# Designing a nanobody against a helix-and-strand face of a bacterial response regulator

The target is a response regulatory domain-containing protein from Bacteria, a member of a family that relays signals inside the cell. The site joins two kinds of surface. One is greasy, formed by Phe97, Leu98 and Phe101 on a helix, with Tyr108, Val109 and Leu110 on a neighbouring strand. The other is charged: Glu94 and Lys95 sit side by side in a loop, with Lys121 on another helix. A binder has to cover the greasy patch while placing the right charge opposite each of two adjacent, opposite charges.

The binder is a nanobody, whose three loops (CDR1, CDR2 and CDR3) do most of the contacting. Residues are numbered sequentially along each chain, not by an antibody scheme. Every structure and every outcome here was computed, and none was measured.

Target sequence: MYRILIVDDNFENRQLLAEILREIAECDFAANGLEAVNAYNLSIKKNPYNLILLDIEMPGINGLEILKKIRESEKTAGIRLGEGVPIIIVTAYEKRFLEAFNYGCDDYVLKPIDPDILVKKIEQKMRI

Starting nanobody: QVQLVESGGGSVQAGGSLRLSCAASGYNFRIKAMGWFRQAPGKEREGVAALDVGDGTTYYADSVKGRFTVSLDNAKNTVYLQMNSLKPEDTALYYCAALASVRGGGTYGGYALYWGQGTQVTVSA

Predicted complex (target, then binder):
Amino acid sequence: MYRILIVDDNFENRQLLAEILREIAECDFAANGLEAVNAYNLSIKKNPYNLILLDIEMPGINGLEILKKIRESEKTAGIRLGEGVPIIIVTAYEKRFLEAFNYGCDDYVLKPIDPDILVKKIEQKMRI
Amino acid sequence: QVQLVESGGGSVQAGGSLRLSCAASGYNFRIKAMGWFRQAPGKEREGVAALDVGDGTTYYADSVKGRFTVSLDNAKNTVYLQMNSLKPEDTALYYCAALASVRGGGTYGGYALYWGQGTQVTVSA
């Protein structure tokens, strides 16, 4: 079973993602950027996440800043460029995929989520 | 399925120009956005330019603003990247990507990124 962090401010979205992934992953949740960065930082010292699903469209926060902070934490922890946790953006916001890649995401999926597409992309990132 | 095929790569001297094309083809697909990414050896893939298919809005990385232009031929599902004033630093494998939905079994699925195989651009000093 993989460990996946799901970052989304909407409870129903987090539950949908967890149900889609229930046969392949144990999911932790973060409802905001503070929770996400804290969960990530705790994980790298003990039991790292295999992948993060991140919604960049959350009220009151720049979701791409969450992505940037996670990548900065990896650099501070000595994780080499390109060796960081796989991060897939899962969002309703279609216009920011270029910027998301420049902040360090590994893939981008739009809501509403197609379960088969999401699982396939997760498995592709975890084959390493 | 949707397939993306890039073309137009090649070698050029610094200050020169190239035009890349990316045609989306296949059956039962819809596209919301298309873009260009590049990866130089030993570096992370970076976004270069993108275009929203619905409203025509374009986006550019700071390193290419004023030199590169992305455009769309909507009838052909083809995005272009006009690259002017090329520099050796622009040398990379250039990938097309599309934010697309494909139809499986009678309904369209969710939107996700689909990638081309890439076309090489080499800029010599």
């Amino acid at each position: 079973m993989y460990r996946i962090l799901i970052v989304d401010d909407n409870f129903e979205n987090r539950q949908l993602l967890a149900e889609i992934l229930r046969e392949i992953a144990e999911c932790d949740f973060a409802a905001n950027g503070l929770e996400a960065v804290n969960a990530y930082n705790l994980s790298i010292k003990k039991n790292p996440y295999n992948l993060i699903l991140l919604d960049i469209e959350m009220p009151g926060i720049n979701g791409l800043e969450i992505l940037k902070k996670i990548r900065e934490s990896e650099k501070t922890a000595g994780i080499r460029l390109g060796e960081g946790v796989p991060i897939i953006i899962v969002t309703a916001y279609e216009k920011r995929f270029l910027e998301a890649f420049n902040y360090g995401c590994d893939d981008y999926v739009l809501k509403p989520i197609d379960p088969d597409i999401l699982v396939k992309k997760i498995e592709q990132k975890m084959r390493i | 399925q949707v397939q993306l095929v890039e073309s137009g790569g090649g070698s050029v001297q610094a200050g020169g120009s190239l035009r890349l094309s990316c045609a989306a083809s296949g059956y039962n697909f819809r596209i919301k956005a298309m873009g260009w990414f590049r990866q130089a050896p030993g570096k992370e893939r970076e976004g270069v330019a993108a275009l929203d298919v619905g409203d025509g809005t374009t986006y550019y990385a700071d390193s290419v603003k004023g030199r590169f232009t992305v455009s769309l031929d909507n009838a052909k599902n083809t995005v272009y990247l006009q690259m002017n004033s090329l520099k050796p630093e622009d040398t990379a494998l250039y990938y097309c990507a599309a934010l697309a939905s494909v139809r499986g079994g009678g309904t369209y699925g969710g939107y996700a990124l689909y990638w081309g195989q890439g076309t090489q651009v080499t800029v010599s000093a």

In the starting model, the binder's Lys32 pairs with target Glu94, and its Asp55 with target Lys95. Binder Asp52 lies near Glu94, a like charge. Leu99 and Leu113 of CDR3 cover greasy target residues, while the backbone of CDR3 bonds to the target strand. Each variant below was built on the best design so far.

## The variants

1. The first variant combined leucine in place of Tyr59 with tyrosine in place of Leu113, and was predicted to diminish binding. Tyr59, in CDR2, had only slight contact with target Lys95 and Leu98. Leu113, in CDR3, rested against Phe97 and Phe101, and its backbone bonded to Tyr108 and Lys121. The model gave no reliable placement for the new side chains. The larger, more polar tyrosine may suit the greasy spot at 113 poorly, but the two substitutions were not separated. The starting design remained the best.

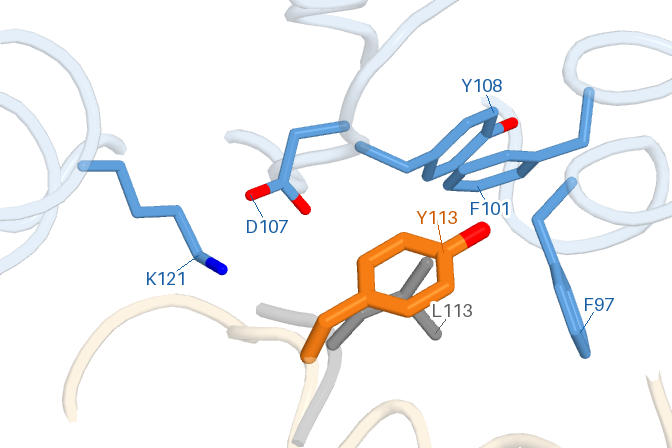
Tyrosine in place of the binder's Leu113, laid onto the earlier design's pose, with the old side chain in gray, the new one in orange, and target residues including Phe97, Phe101 and Tyr108 in blue. Throughout, dashed lines are the polar contacts of just the one model drawn; the discussion ignores those that don't recur across predictions.

2. Next came leucine in place of Gly35 together with proline in place of Ala112. This pair, too, was predicted to weaken binding. Gly35, in CDR1, lay at the edge of contact with target Phe97, and Ala112, in CDR3, was lightly placed near Tyr108, Val109, Ile117 and Lys121. Leucine is far bulkier than glycine, so crowding at 35 is one possible reason. With no dependable model of the variant, the blame cannot be divided, and the starting design was kept.

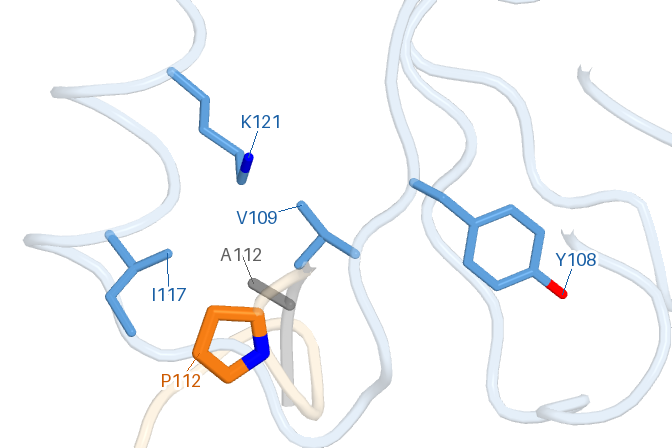
Proline in place of the binder's Ala112, laid onto the earlier design's pose near target Tyr108, Val109, Ile117 and Lys121.

3. Phenylalanine in place of Leu99 was tested alone, and the prediction was again for poorer binding. Leu99, in CDR3, had rested on target Glu94 and Leu110. Phenylalanine is also greasy, so loss of greasy character cannot be the reason; its larger, flat ring may simply fit less well. The variant's own contacts could not be modelled reliably, and Leu99 stayed.

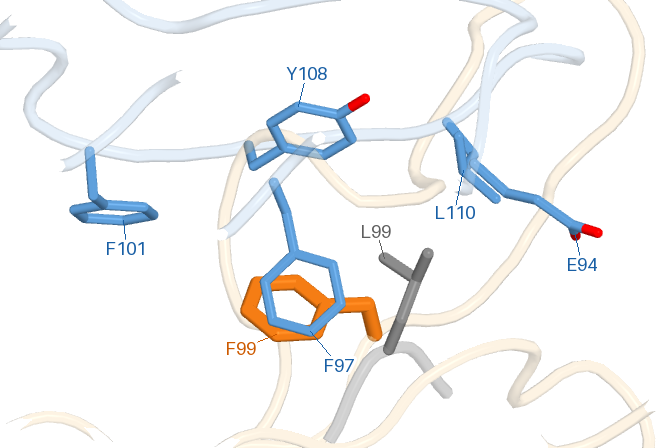
Phenylalanine in place of the binder's Leu99, laid onto the earlier design's pose beside target Glu94, Tyr108 and Leu110.

4. Leucine in place of Ala112, also a single substitution, was predicted to diminish binding. The small alanine had made only light contact with target Tyr108, Val109, Ile117 and Lys121. A larger greasy side chain might have been expected to cover more of them, yet the prediction went the other way. Limited room is a plausible reason, though the uncertain model cannot confirm it. The design went forward unchanged.

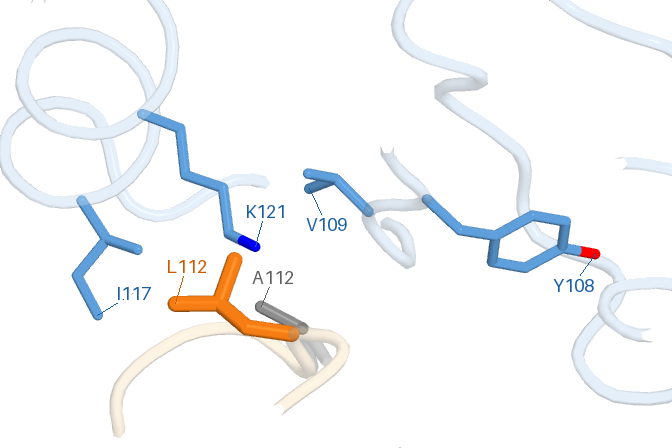
Leucine in place of the binder's Ala112, with target Tyr108, Val109, Ile117 and Lys121.

5. Proline in place of Leu99 was paired with valine in place of Gly110, and binding was predicted to suffer. Both positions are in CDR3: Leu99 covered target Glu94 and Leu110, while Gly110 passed close to Pro112, Asp114 and Ile117. Proline is smaller than leucine and may cover less of the greasy surface, while valine adds bulk where glycine had none. Either could matter, and the pair does not say which. Neither was carried forward.

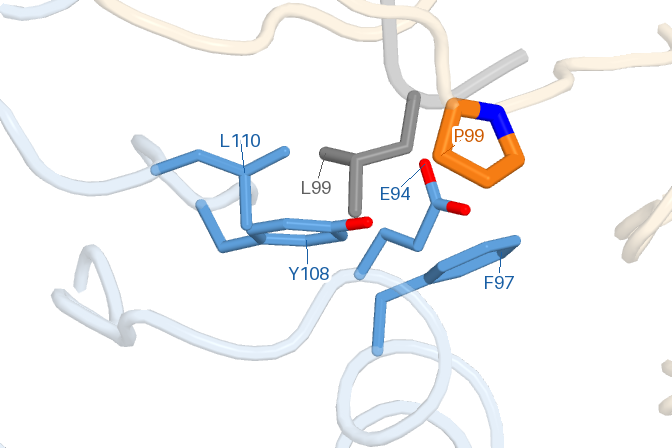
Proline in place of the binder's Leu99, with target Glu94, Phe97, Tyr108 and Leu110.

6. This variant placed asparagine at Lys32 and glutamate at Asp55, and it was predicted to diminish binding. In the best design so far, Lys32 of CDR1 formed a salt bridge with target Glu94, and Asp55 of CDR2 formed one with Lys95. Asparagine is neutral, so it cannot replace the first bridge, which probably contributed to the loss. Glutamate keeps the negative charge on a longer side chain, and its separate effect is unknown. Both original residues were retained.

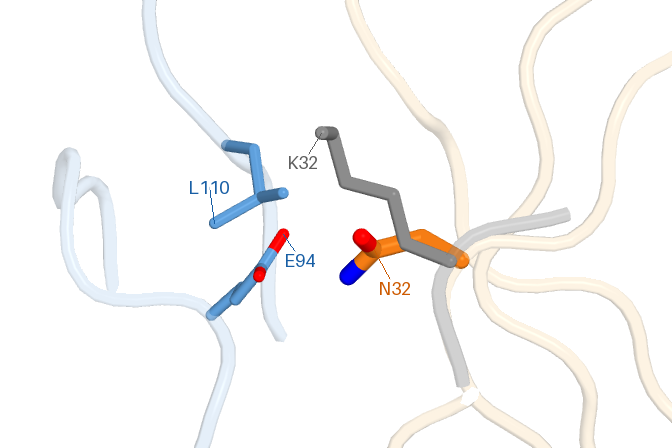
Asparagine in place of the binder's Lys32, laid onto the earlier design's pose beside target Glu94 and Leu110.

7. Phenylalanine in place of Leu99 returned, now with isoleucine in place of Leu113, and the pair was predicted to bind less well. The two leucines had covered different parts of the greasy surface, Leu99 near target Leu110 and Leu113 near Phe97 and Phe101. Phenylalanine at 99 had already been unfavorable alone, so this result says little about isoleucine, which is greasy and the same size as leucine. The best design so far did not change.

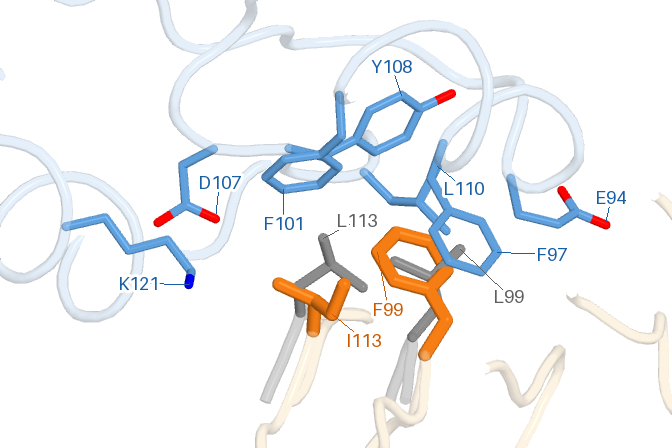
Phenylalanine in place of the binder's Leu99 and isoleucine in place of Leu113, with target residues including Phe97, Phe101, Tyr108 and Leu110.

8. Leucine in place of Gly35 was tried again, this time with alanine in place of Gly110. The prediction was for diminished binding. Gly35 sat near target Phe97, and Gly110 near Pro112, Asp114 and Ile117. Both substitutions add a side chain where there was none, so crowding is again a reasonable inference, more so for leucine than for the tiny alanine. The model did not resolve the new contacts, and both glycines were kept.

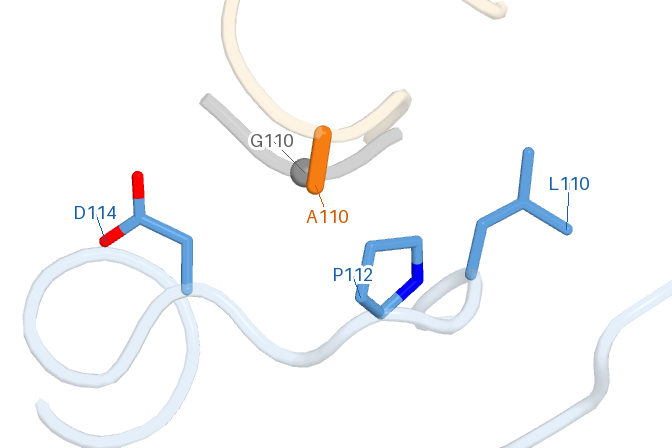
Alanine in place of the binder's Gly110, with target Leu110, Pro112 and Asp114.

9. Tyrosine in place of Leu113 came back alongside lysine in place of Tyr114, and binding was once more predicted to fall. Leu113 was a main contact with target Phe97 and Phe101, whereas Tyr114 only brushed Ile117. Lysine brings a positive charge to the neighbourhood of that greasy isoleucine and of Lys121, which may be unhelpful. As tyrosine at 113 was never tested alone, its share remains open. Neither substitution was adopted.

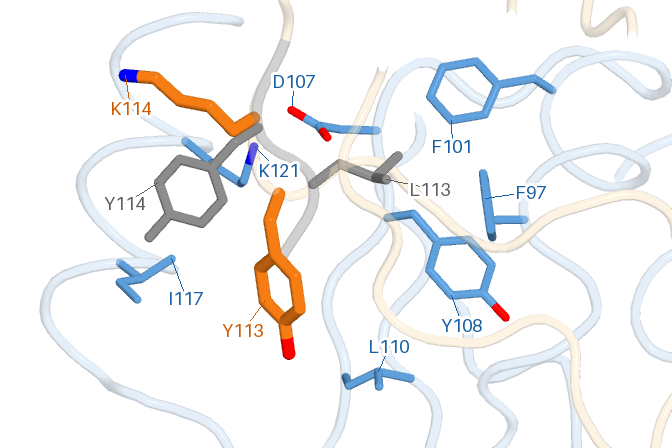
Tyrosine in place of the binder's Leu113 and lysine in place of Tyr114, laid onto the earlier design's pose near target Phe97, Phe101, Ile117 and Lys121.

10. Methionine in place of Ala33, made alone, was predicted to boost binding by a large margin, and it became the best design so far. Ala33, in CDR1, had touched only target Phe97; the longer methionine reached both Phe97 and Glu94. Its extra greasy surface probably helps. Elsewhere in the model, Asp52 gained a salt bridge with Lys95 and Leu99 gained contact with Tyr108, while Lys32 lost its bridge to Glu94.

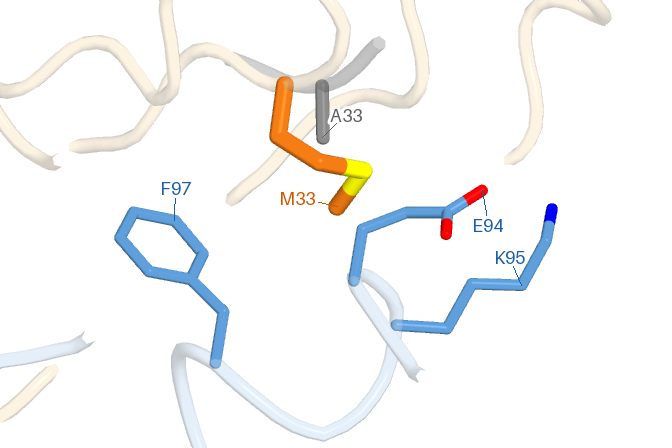
Methionine in place of the binder's Ala33, with target Glu94, Lys95 and Phe97.

11. Histidine in place of Asp52 was combined with phenylalanine in place of Tyr111, and the pair was predicted to improve binding further. Asp52, in CDR2, had bridged to target Lys95 but also lay near the like-charged Glu94. Histidine gave up that bridge, formed a hydrogen bond to Glu94 and rested on both residues. Removing the negative charge near Glu94 may explain the gain. Phe111, in CDR3, kept its predecessor's contacts with Leu110, including the backbone bond. Both substitutions were carried forward, their separate effects unknown.

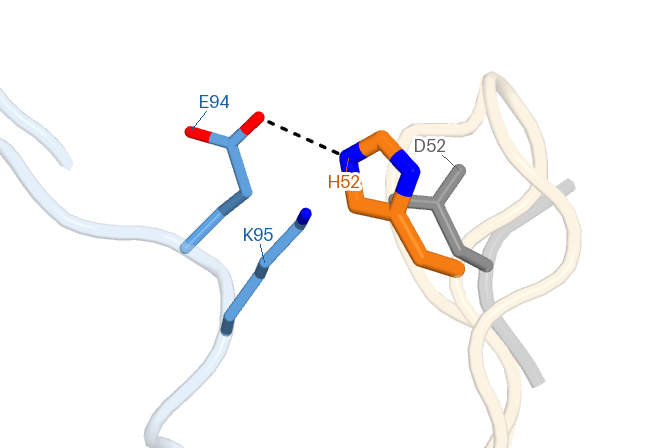
Histidine in place of the binder's Asp52, beside target Glu94 and Lys95.

12. Asparagine in place of Asp55 and proline in place of Leu113 together were predicted to diminish binding. Neutral Asn55 lost the salt bridge with target Lys95 and had no lasting contact of its own, a likely part of the cost. Pro113 still touched Phe97 and Tyr108 but lost Phe101 and the backbone bond to Lys121. Gly110 gained a backbone bond to Asp114, and Arg45 reached Phe101, but these gains did not rescue the prediction. The previous design stayed in place.

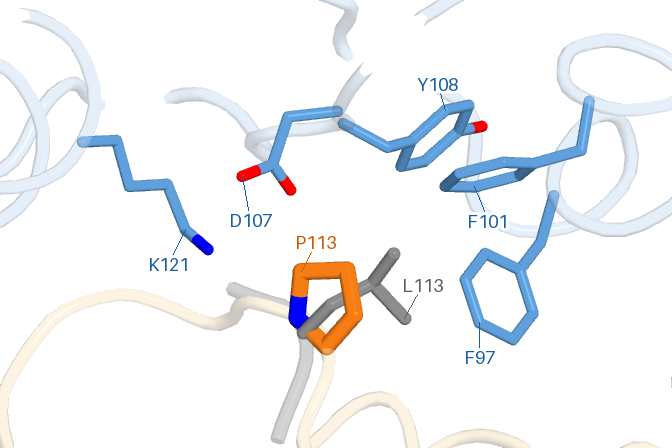
Proline in place of the binder's Leu113, with target residues including Phe97, Phe101, Tyr108 and Lys121.

13. Phenylalanine in place of Met33 was joined by leucine in place of Tyr59, and binding was predicted to drop sharply. Met33 had been touching target Glu94, Lys95 and Phe97, and Tyr59 had been resting on Lys95. Phenylalanine's rigid ring may fit less well than methionine's flexible chain, but no reliable placement was modelled and the substitutions were not separated. Met33 and Tyr59 were retained.

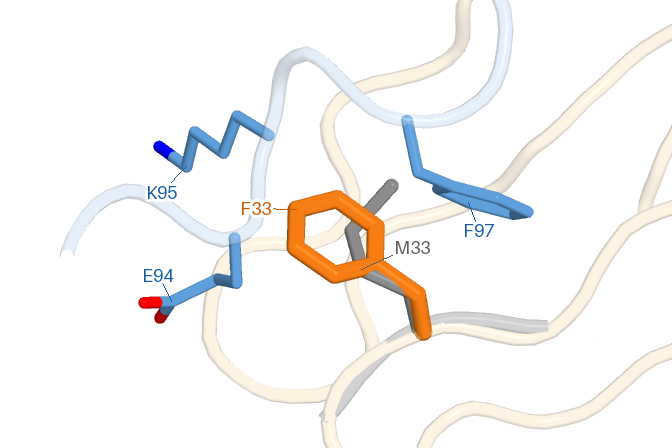
Phenylalanine in place of the binder's Met33, laid onto the earlier design's pose near target Glu94, Lys95 and Phe97.

14. Serine in place of Ala50 and alanine in place of Leu113 were predicted, as a pair, to boost binding, and both were carried forward. Ser50, in CDR2, kept its contact with target Leu98 but lost Phe97. Ala113 kept Phe97 and the backbone bond to Lys121, gained a backbone bond to Tyr108, and lost side-chain contact with Phe101 and Tyr108. Lys32 regained its bridge to Glu94, while Glu44 lost a hydrogen bond to the backbone of Gly82. The smaller side chain at 113 may let the strands pair more closely, though this remains tentative.

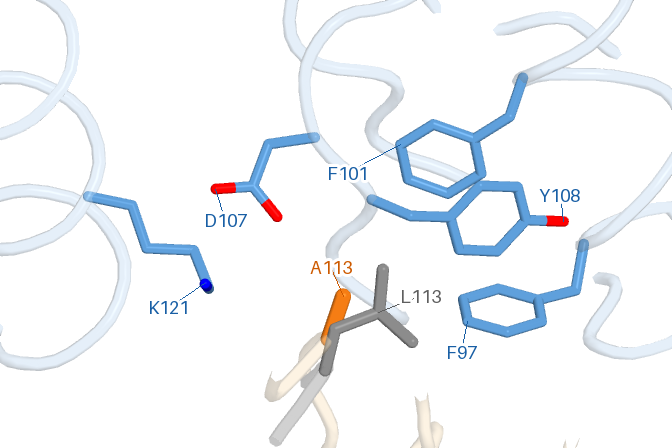
Alanine in place of the binder's Leu113, with target residues including Phe97, Phe101, Tyr108 and Lys121.

15. Threonine in place of Asn28 and isoleucine in place of Phe29 were predicted to improve binding, giving a new best design so far. Both positions are in CDR1, and neither touched the target before or after. Any benefit must therefore be indirect. In the model, Tyr59 gained contact with target Leu98, and Ala113 with Phe101 and Tyr108, while Met33 lost Glu94. These shifts accompany the gain but do not explain how the two substitutions caused it.

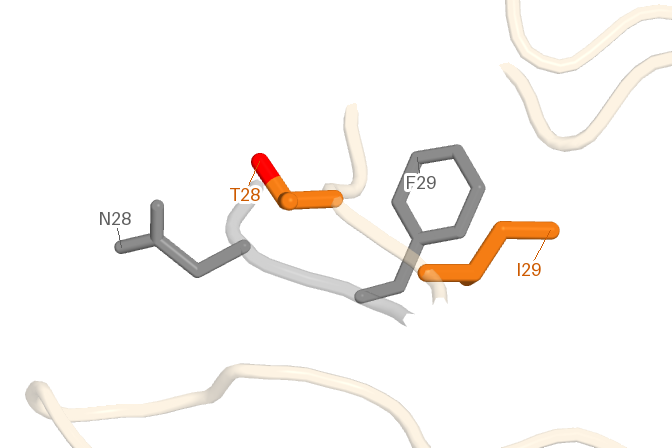
Threonine in place of the binder's Asn28 and isoleucine in place of Phe29, with no target residue close enough to be drawn.

16. Aspartate in place of His52 and leucine in place of Ala113 restored the starting residues at both positions, and the pair was predicted to diminish binding severely. Asp52 regained its bridge to target Lys95 but lost the hydrogen bond to Glu94 and again faced that like charge, a plausible source of the loss. Leu113 showed the same listed contacts as Ala113, so contacts alone do not reveal its share. Lys32 also lost its bridge to Glu94. His52 and Ala113 were kept.

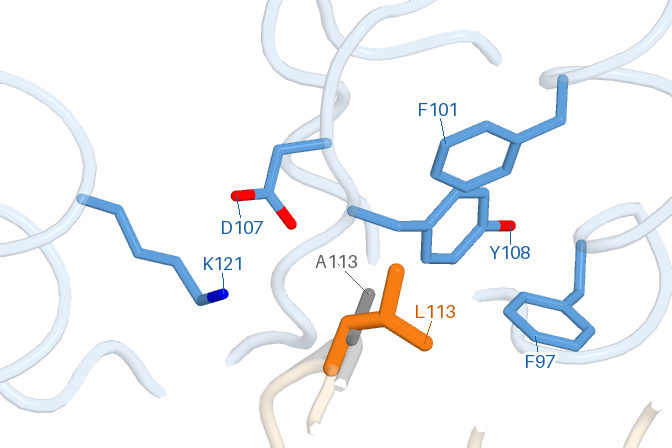
Leucine in place of the binder's Ala113, with target residues including Phe97, Phe101, Tyr108 and Lys121.

## The final design

The overall best was the design reached with Thr28 and Ile29, which also carries Met33, Ser50, His52, Phe111 and Ala113. It is predicted to bind far better than the starting nanobody.

Final nanobody: QVQLVESGGGSVQAGGSLRLSCAASGYTIRIKMMGWFRQAPGKEREGVASLHVGDGTTYYADSVKGRFTVSLDNAKNTVYLQMNSLKPEDTALYYCAALASVRGGGTYGGFAAYWGQGTQVTVSA

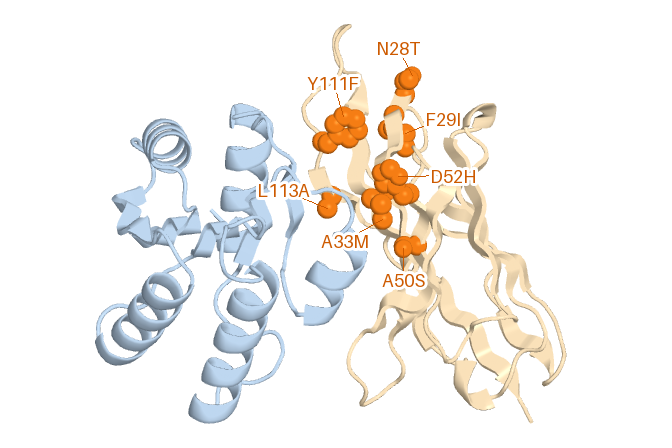
The whole final complex, with the target in pale blue, the binder in pale orange, and the side chains that differ from the start shown as orange spheres.

## What this target wants from a binder

The predictions favor matching the charged pair in the target's loop. Near Glu94, they favor a positive lysine at binder position 32 and a histidine at 52 that can hydrogen-bond without adding negative charge. Opposite Lys95, they favor aspartate at 55; neither glutamate nor asparagine did well there, though each was tested with another substitution.

For the greasy helix and strand, the clearest single lesson is methionine at 33, which reaches Phe97. Leucine at 99 is favored over phenylalanine, and alanine at 112 over leucine, both shown by single substitutions. At 113, alanine appeared in the best designs, while tyrosine, isoleucine, proline and a return to leucine all came in losing pairs, so the preference for a small residue is likely but not isolated. Phenylalanine at 111 keeps the contacts with Leu110 without needing tyrosine's hydroxyl.

The predictions also advise against adding bulk at glycines 35 and 110, against proline in the contacting part of CDR3, and against a negative charge at 52. Leucine at 59 appeared only in losing pairs, so tyrosine is the safer choice. Finally, positions 28 and 29 are a reminder that residues away from the interface can matter in the predictions, even when the contacts do not show why.